Biochemist: The target is a protein-tyrosine-phosphatase from Dinophyceae, possibly just one domain of it: MINELGGLSQPSLKASDTDWAIYLLNLAESLAKDVNELPPQPAMVAPGLFLGGLPEAQDVAALDSRRVDCVLNLAPAECGASSSRGLPRHFSTKDIEAQDSLDYDLFGQDVANAFAFIERGLGEGRATLVHCFAGRNRSATICAAWMVQRTRMPLVEAVKLLAEKRGLVLQNQTFLEGLVAMARDEDLLVA

The starting design is a 63-residue minibinder: MRELEELIFEFQAAYYRVAREIARRVRKRLGPEAAQRVSIALQDARLEIARAMRREGEKAARR

Co-folded model of the target and the binder:
Amino acid sequence: MINELGGLSQPSLKASDTDWAIYLLNLAESLAKDVNELPPQPAMVAPGLFLGGLPEAQDVAALDSRRVDCVLNLAPAECGASSSRGLPRHFSTKDIEAQDSLDYDLFGQDVANAFAFIERGLGEGRATLVHCFAGRNRSATICAAWMVQRTRMPLVEAVKLLAEKRGLVLQNQTFLEGLVAMARDEDLLVA
Amino acid sequence: MRELEELIFEFQAAYYRVAREIARRVRKRLGPEAAQRVSIALQDARLEIARAMRREGEKAARR
Repeated sequence: MINELGGLSQPSLKASDTDWAIYLLNLAESLAKDVNELPPQPAMVAPGLFLGGLPEAQDVAALDSRRVDCVLNLAPAECGASSSRGLPRHFSTKDIEAQDSLDYDLFGQDVANAFAFIERGLGEGRATLVHCFAGRNRSATICAAWMVQRTRMPLVEAVKLLAEKRGLVLQNQTFLEGLVAMARDEDLLVA
Repeated sequence: MRELEELIFEFQAAYYRVAREIARRVRKRLGPEAAQRVSIALQDARLEIARAMRREGEKAARR
């Protein structure tokens, strides 16, 4: 992938996770679609997996039209607990309190816990919305991790697809370092 | 343009190191919710600075 500005090349595979995270930060920014160019939200980012923010999590009609029955809330402090939002009873919900902070370790247990919920839903034939407040960092990071580790998509391609589907995403450099480390362990940093 | 993108990359690397330490210290003194708010502000500021630098490069390229 060559950035749109023509000056900065993709790092070597030996480059640090920090250098890779900064490259991907810039790539996501350069590829972000304008709001008027996005598909209807929430958009599917992988089979059975949708990405959004609080407005998408509250739009029951849009979720029903996409056959989304499972809701993973990564920001219950900001959005309210899923149990308090009055979702119809056919929805299954999970809250994971995660913080969009540069000192927060999303890859401690949050990715694993998110994956378990998504996998349970898929095993029941149900699609999942992964959301946080803005739908740009915490939830996009979980989706990118899923795309790499479960669908075997190279991280660079996952970043491109998320930017096309959601717009500006993946701007927390600490989360991007975690994604780079995961993708490197899977040999999926690049195609 | 290549020199400008290298400068922006260098800026972002240095900025990130300081920003992460600031977030860590804010969490310790003021708690996790303050750290999140400050981190979001730091992320937004980085983006606006990088965009401003790129806009100046685009203006220069048109001359």

How does it sit?

Structural biologist: Two helices lie against the target. The first runs past the target's Ile22 toward Leu102 and Asp103, while the second reaches from the target's loop around Asp100 to its helix bearing Asn26 and Glu29. All the structures and binding changes we discuss are computed predictions, not measurements.

Biochemist: How does binding shift, if at all, with S39D?

Structural biologist: It is predicted to shift sharply downward. Ser39, in the binder's second helix, hydrogen-bonds to the target's Ser101 and the backbone of Leu102. With aspartate, no reliable complex emerges. A negative charge probably sits badly in a loop already carrying the target's Asp100 and Asp103.

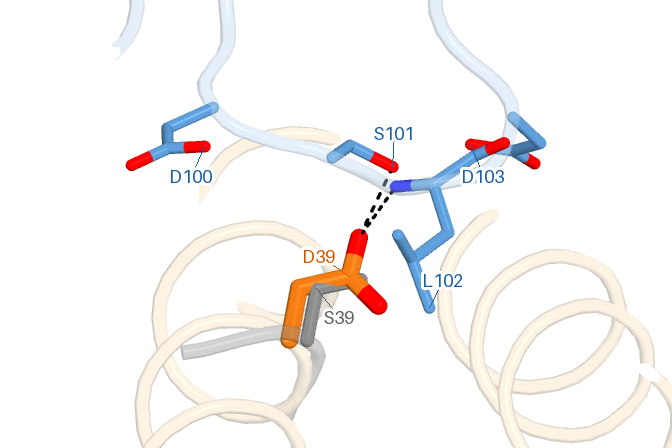
S39D beside the target's Asp100, Ser101, Leu102 and Asp103, with the old side chain gray, the new one orange and target residues blue. Here and below, any dashes link polar atoms that lie close in one sampled model; the text goes by what most predictions agree on, which may be fewer bonds.

Biochemist: Would Q36R likely compromise the binder's hold?

Structural biologist: Yes, the predicted hold weakens. Gln36, in the second helix, hydrogen-bonds to the target's Glu78, Arg138 and Asp100 backbone. Arginine only grazes this area, and the binder's Arg51 loses its salt bridge. Glutamine both donates and accepts hydrogen bonds, which may suit these mixed charges better.

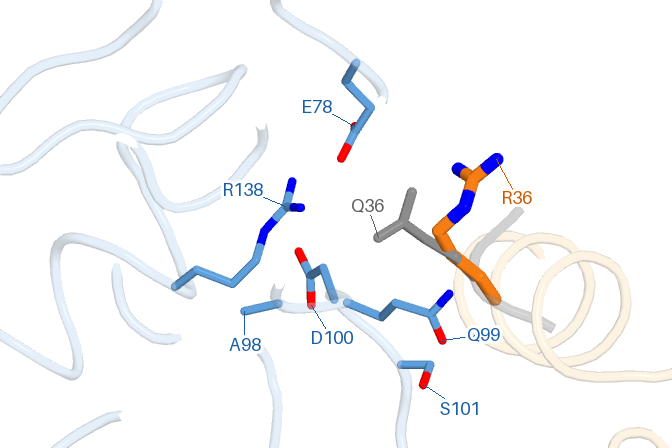
Q36R with the target's Glu78, Asp100 and Arg138.

Biochemist: Rate E5N with R25E as a modification.

Structural biologist: Beneficial, the prediction says, and this becomes the running best. Both lie in the first helix. Asn5 touches the target's Gly7 less than glutamate does, and neither residue at binder position 25 makes steady contact. The binder's Arg24 now meets the target's Asp103, but the contacts don't reveal which mutation helps.

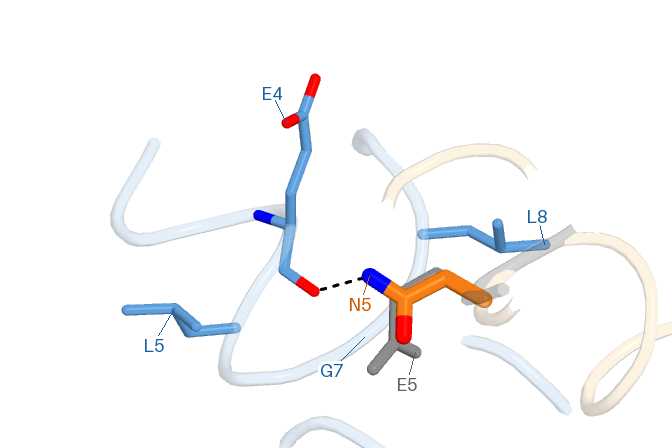
E5N near the target's Leu5, Gly7 and Leu8.

Biochemist: Does a candidate with Y16N, R20K, R51Q and R54Y bind less or more avidly than the running best?

Structural biologist: Far less avidly, as modelled. Asn16 hydrogen-bonds to the target's Gln173 but gives up the ring's contact with Leu102. Lys20 keeps the salt bridge to the target's Glu177, yet also leaves Leu102. In the second helix, Gln51 and Tyr54 lose both arginines' bridges to the target's Glu29. Either kind of loss could matter.

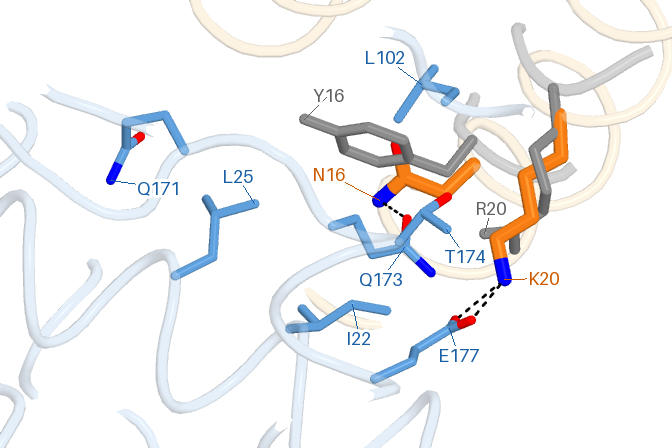
Y16N and R20K with the target's Leu102, Gln173, Thr174 and Glu177.

Biochemist: Is S39L an improvement over the running best?

Structural biologist: No, it's a large predicted step backward. Leucine loses serine's hydrogen bond to the target's Leu102 backbone and merely brushes Asp100. The binder shifts position, breaking Arg20's bridge to the target's Glu177. Since aspartate also fares poorly, this spot probably needs a small, neutral hydrogen-bonding group.

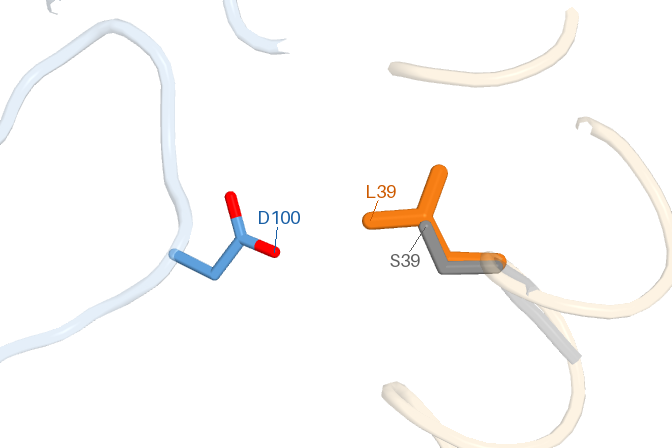
S39L near the target's Asp100, with the old binder superimposed on the new pose.

Biochemist: Classify the effect of R27I on affinity: enhancing, neutral or detrimental?

Structural biologist: Detrimental, by prediction. Arg27, late in the first helix, forms a salt bridge with the target's Asp103 and a hydrogen bond with Gln99. Isoleucine can make neither, and the binder's Ala23 also loses touch with Asp103. This acidic patch seems to want a long, positive partner.

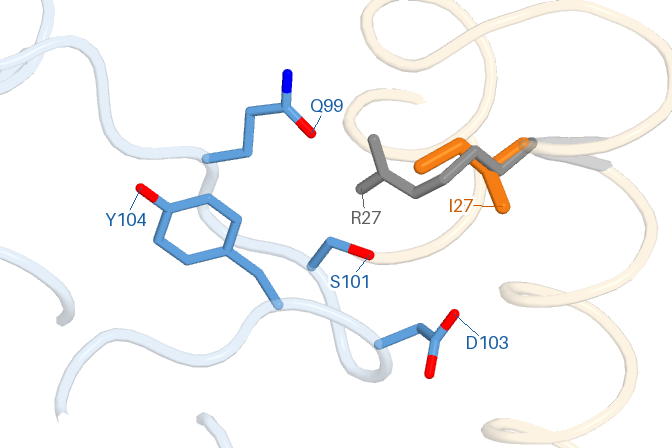
R27I with the target's Gln99 and Asp103.

Biochemist: Which way does binding move with Y16F?

Structural biologist: Upward, in the prediction, so we carry it forward. In the running best, Tyr16 rests against the target's Leu102 and Gln173 with no steady hydrogen bond. Phenylalanine keeps those contacts and adds Thr174 and Glu177. Dropping the hydroxyl may let the ring settle in without burying an unpaired polar group.

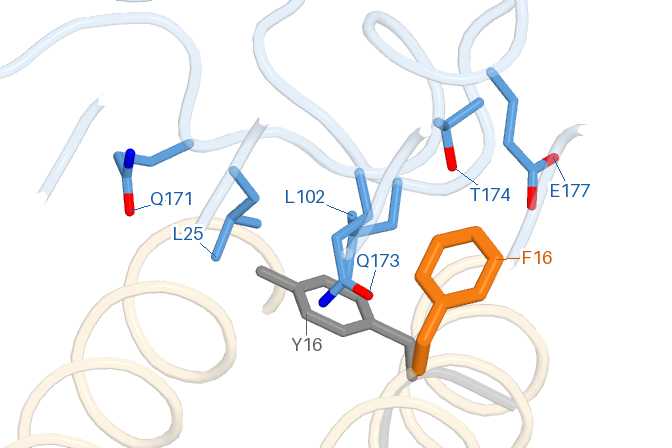
Y16F among the target's Leu102, Gln173, Thr174 and Glu177.

Biochemist: Would F16Y, R20K, Q36D and A45E together loosen the hold?

Structural biologist: Yes, the expected loss is severe, with no dependable bound arrangement. This reverses the favorable ring change, shortens the binder's partner for Glu177 and puts an acid where Gln36 meets the target's Glu78 and Asp100. The binder's Ala45 has no steady contact to lose. Repulsion at position 36 is plausible, but not isolated.

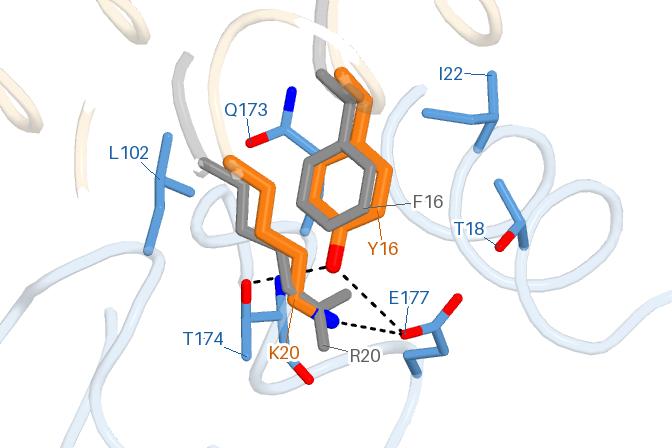
F16Y and R20K with the target's Leu102, Gln173 and Glu177.

Biochemist: How would you rate F9N, Q12Y, I40H and R46T together?

Structural biologist: Very harmful, by the model's estimate. Tyr12 keeps glutamine's hydrogen bond to the target's Asn26, and His40 gains bonds to Asp100. But Asn9 loses most of the ring's contact with the target's Asp19 and Ile22, and Thr46 loses arginine's reach to Leu25 and Gln171. The binder shifts, and its Gln43 loses hydrogen bonds, so local gains apparently don't compensate.

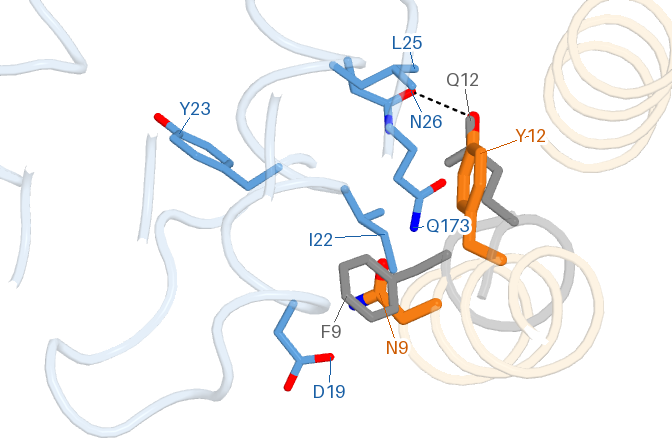
Q12Y and F9N with the target's Asp19, Ile22, Leu25 and Asn26.

Biochemist: Does combining Q12K, P32K, R46I and R54Q make binding more or less avid?

Structural biologist: Much less avid, computationally, and the binder can't be placed with certainty. Gln12 and Arg54 normally hydrogen-bond to the target's Asn26, Arg54 also pairs with Glu29, and Arg46 bonds to Gln171. The binder's Pro32 is peripheral. Replacing several polar anchors at once probably explains the drop.

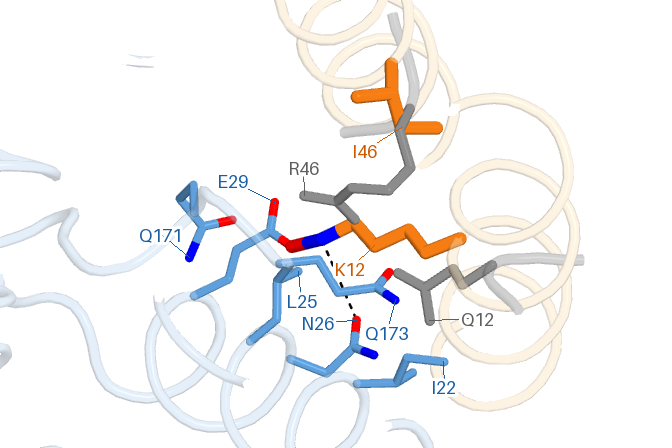
Q12K and R46I with the target's Leu25, Asn26, Glu29 and Gln171.

Biochemist: Does R27E with S39K improve on the running best?

Structural biologist: No, predicted binding falls steeply, leaving no trustworthy complex. Glu27 would face the target's Asp103 with like charge, while Lys39 would put a long chain where serine fits against Ser101 and Leu102. Both suspicions agree with the earlier single mutations.

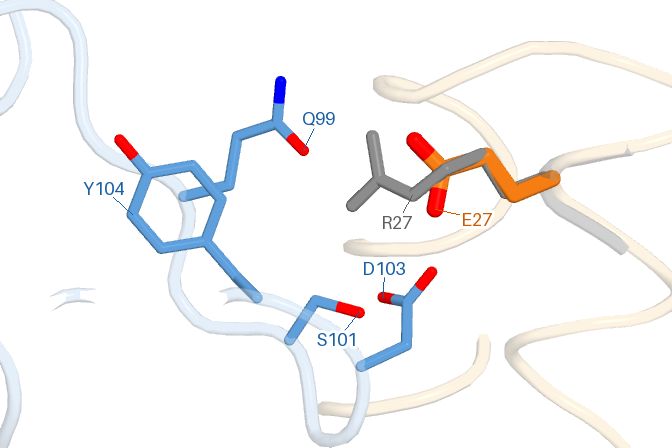
R27E near the target's Gln99 and Asp103, with the candidate superimposed on the earlier design's pose.

Biochemist: Is S39I with R51K enhancing, neutral or detrimental?

Structural biologist: Strongly detrimental, as computed, again without a credible docked structure. Lys51 retains the charge that pairs with the target's Glu29, whereas branched Ile39 has no hydroxyl for the Leu102 backbone. I suspect position 39, though this pair can't establish it.

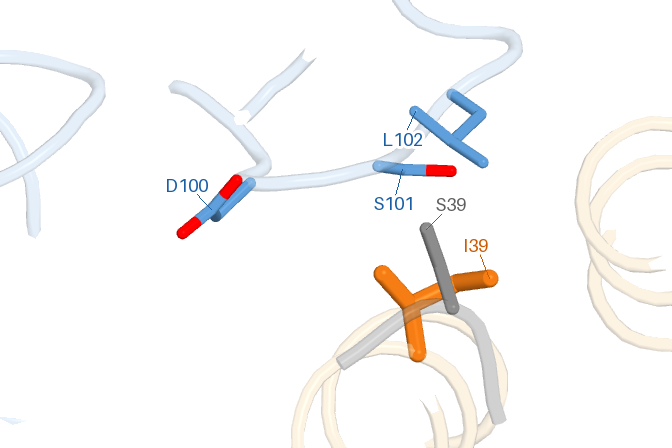
S39I beside the target's Asp100, Ser101 and Leu102.

Biochemist: How does binding shift with M1N, N5E, F9E and A13R?

Structural biologist: The predicted shift is upward, making this the running best. In the first helix, Arg13 adds a salt bridge to the target's Asp19 and lies against Ile22, which alanine hardly reaches. Glu9 keeps contact with Ile22, the restored Glu5 meets the target's Gly7 and Leu8, and Asn1 skims Leu5 and Gly7. The new bridge is an appealing explanation, but no mutation is tested alone.

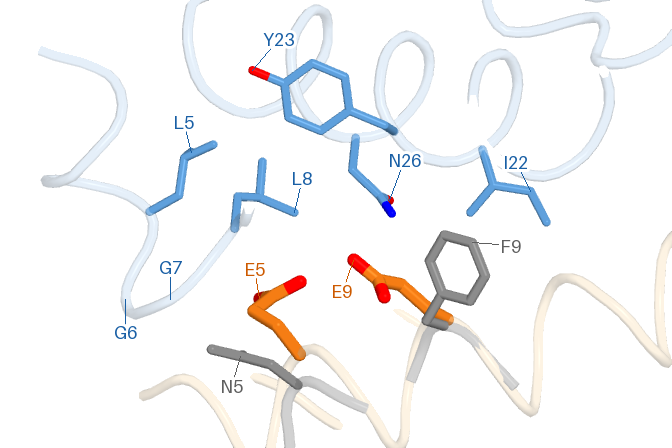
F9E and N5E with the target's Gly7, Leu8 and Ile22.

Biochemist: Would N1S with R24K compromise the hold?

Structural biologist: Unlikely; the predicted hold stays about the same, and the running best stands. Ser1, like asparagine, only brushes the target's Gly7, and Lys24 preserves arginine's charge and contact with Asp103. The binder's Arg2 gains a hydrogen bond to the Gly7 backbone without evident net benefit.

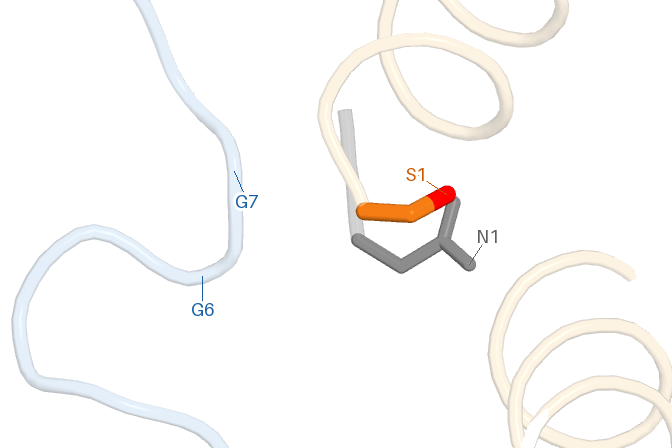
N1S near the target's Gly6 and Gly7.

Biochemist: Rate the combination N1M, Q12F, R13A and D44E.

Structural biologist: Predicted to be very harmful, with no convincing binding mode. Phe12 cannot make glutamine's hydrogen bond to the target's Asn26, and Ala13 removes the bridge to Asp19. Binder positions 1 and 44 have little or no contact, so those two polar losses are the likelier causes.

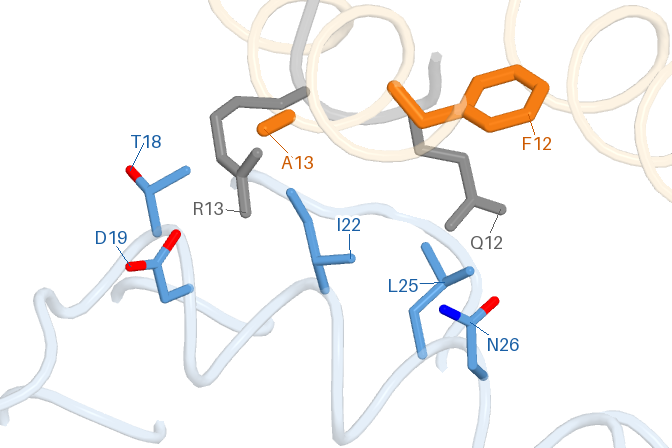
Q12F and R13A near the target's Asp19, Ile22 and Asn26, with the candidate superimposed on the earlier design's pose.

Biochemist: Does R54M bind less or more avidly than the running best?

Structural biologist: Less avidly, according to the model. Arg54, late in the second helix, hydrogen-bonds to the target's Asn26 and pairs with Glu29. Methionine is long but uncharged and makes no steady contact, suggesting that arginine's charged tip is what counts.

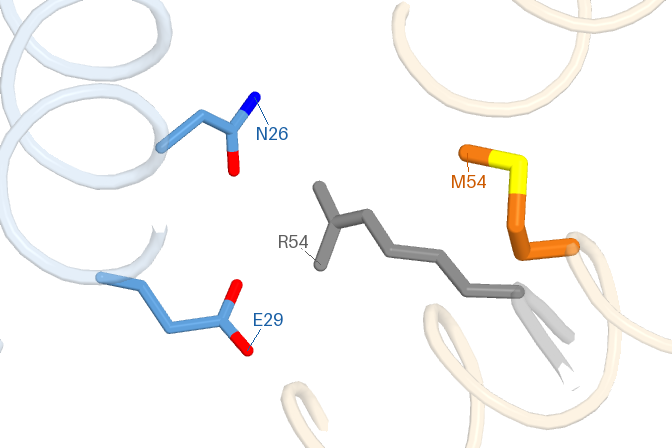
R54M with the target's Asn26 and Glu29.

Biochemist: Is E9K with R51M an improvement?

Structural biologist: No, it's predicted to be a step backward. Lys9 has only glancing contact with the target's Ile22, and Met51 loses the salt bridge to Glu29. That lost bridge could account for it, but so could the charge reversal near the binder's own Arg13.

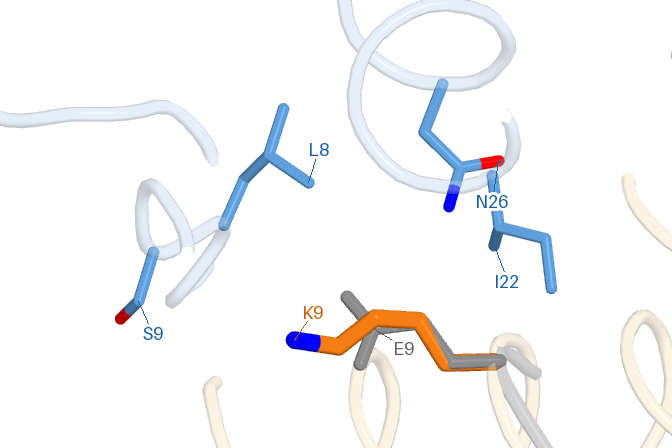
E9K with the target's Ser9 and Ile22.

Biochemist: Which design is best overall?

Structural biologist: The one carrying M1N, F9E, A13R, Y16F and R25E relative to the start, with position 5 back at glutamate. Its predicted binding is far better than the starting design's, and its interface is modelled with confidence.

Its sequence is: NRELEELIEEFQRAYFRVAREIAREVRKRLGPEAAQRVSIALQDARLEIARAMRREGEKAARR

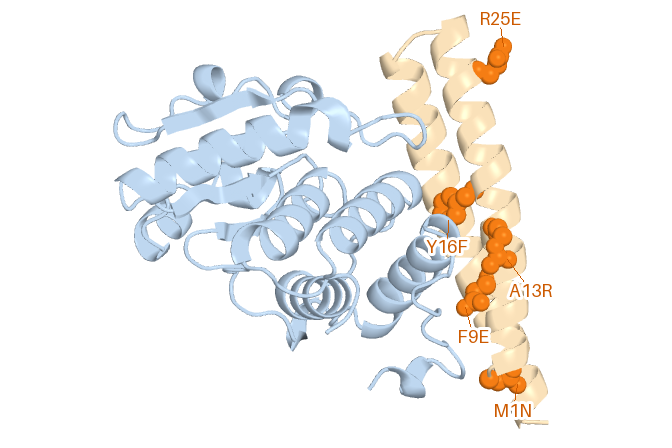
The whole final complex, with the target pale blue, the binder pale orange and side chains that differ from the start as orange spheres.

Biochemist: What does this target want from a binder?

Structural biologist: The predictions favor a nonpolar ring, Phe16, against the target's Leu25, Leu102 and Gln173, amid arginines that meet its acids. Binder Arg13 pairs with Asp19, Arg20 with Glu177, Arg27 with Asp103, and Arg46, Arg51 and Arg54 with Glu29. Single mutations support Arg27 and Arg54; evidence for the others comes from combinations.

Along the target's Asp100 loop, they favor small Ser39 and neutral, hydrogen-bonding Gln36. The binder's Gln43 also bonds to that loop, and its Gln12 to the target's Asn26, though neither is tested alone. They argue against bulk or charge at binder position 39, charge at 36, and hydrophobic replacements for the salt-bridging arginines.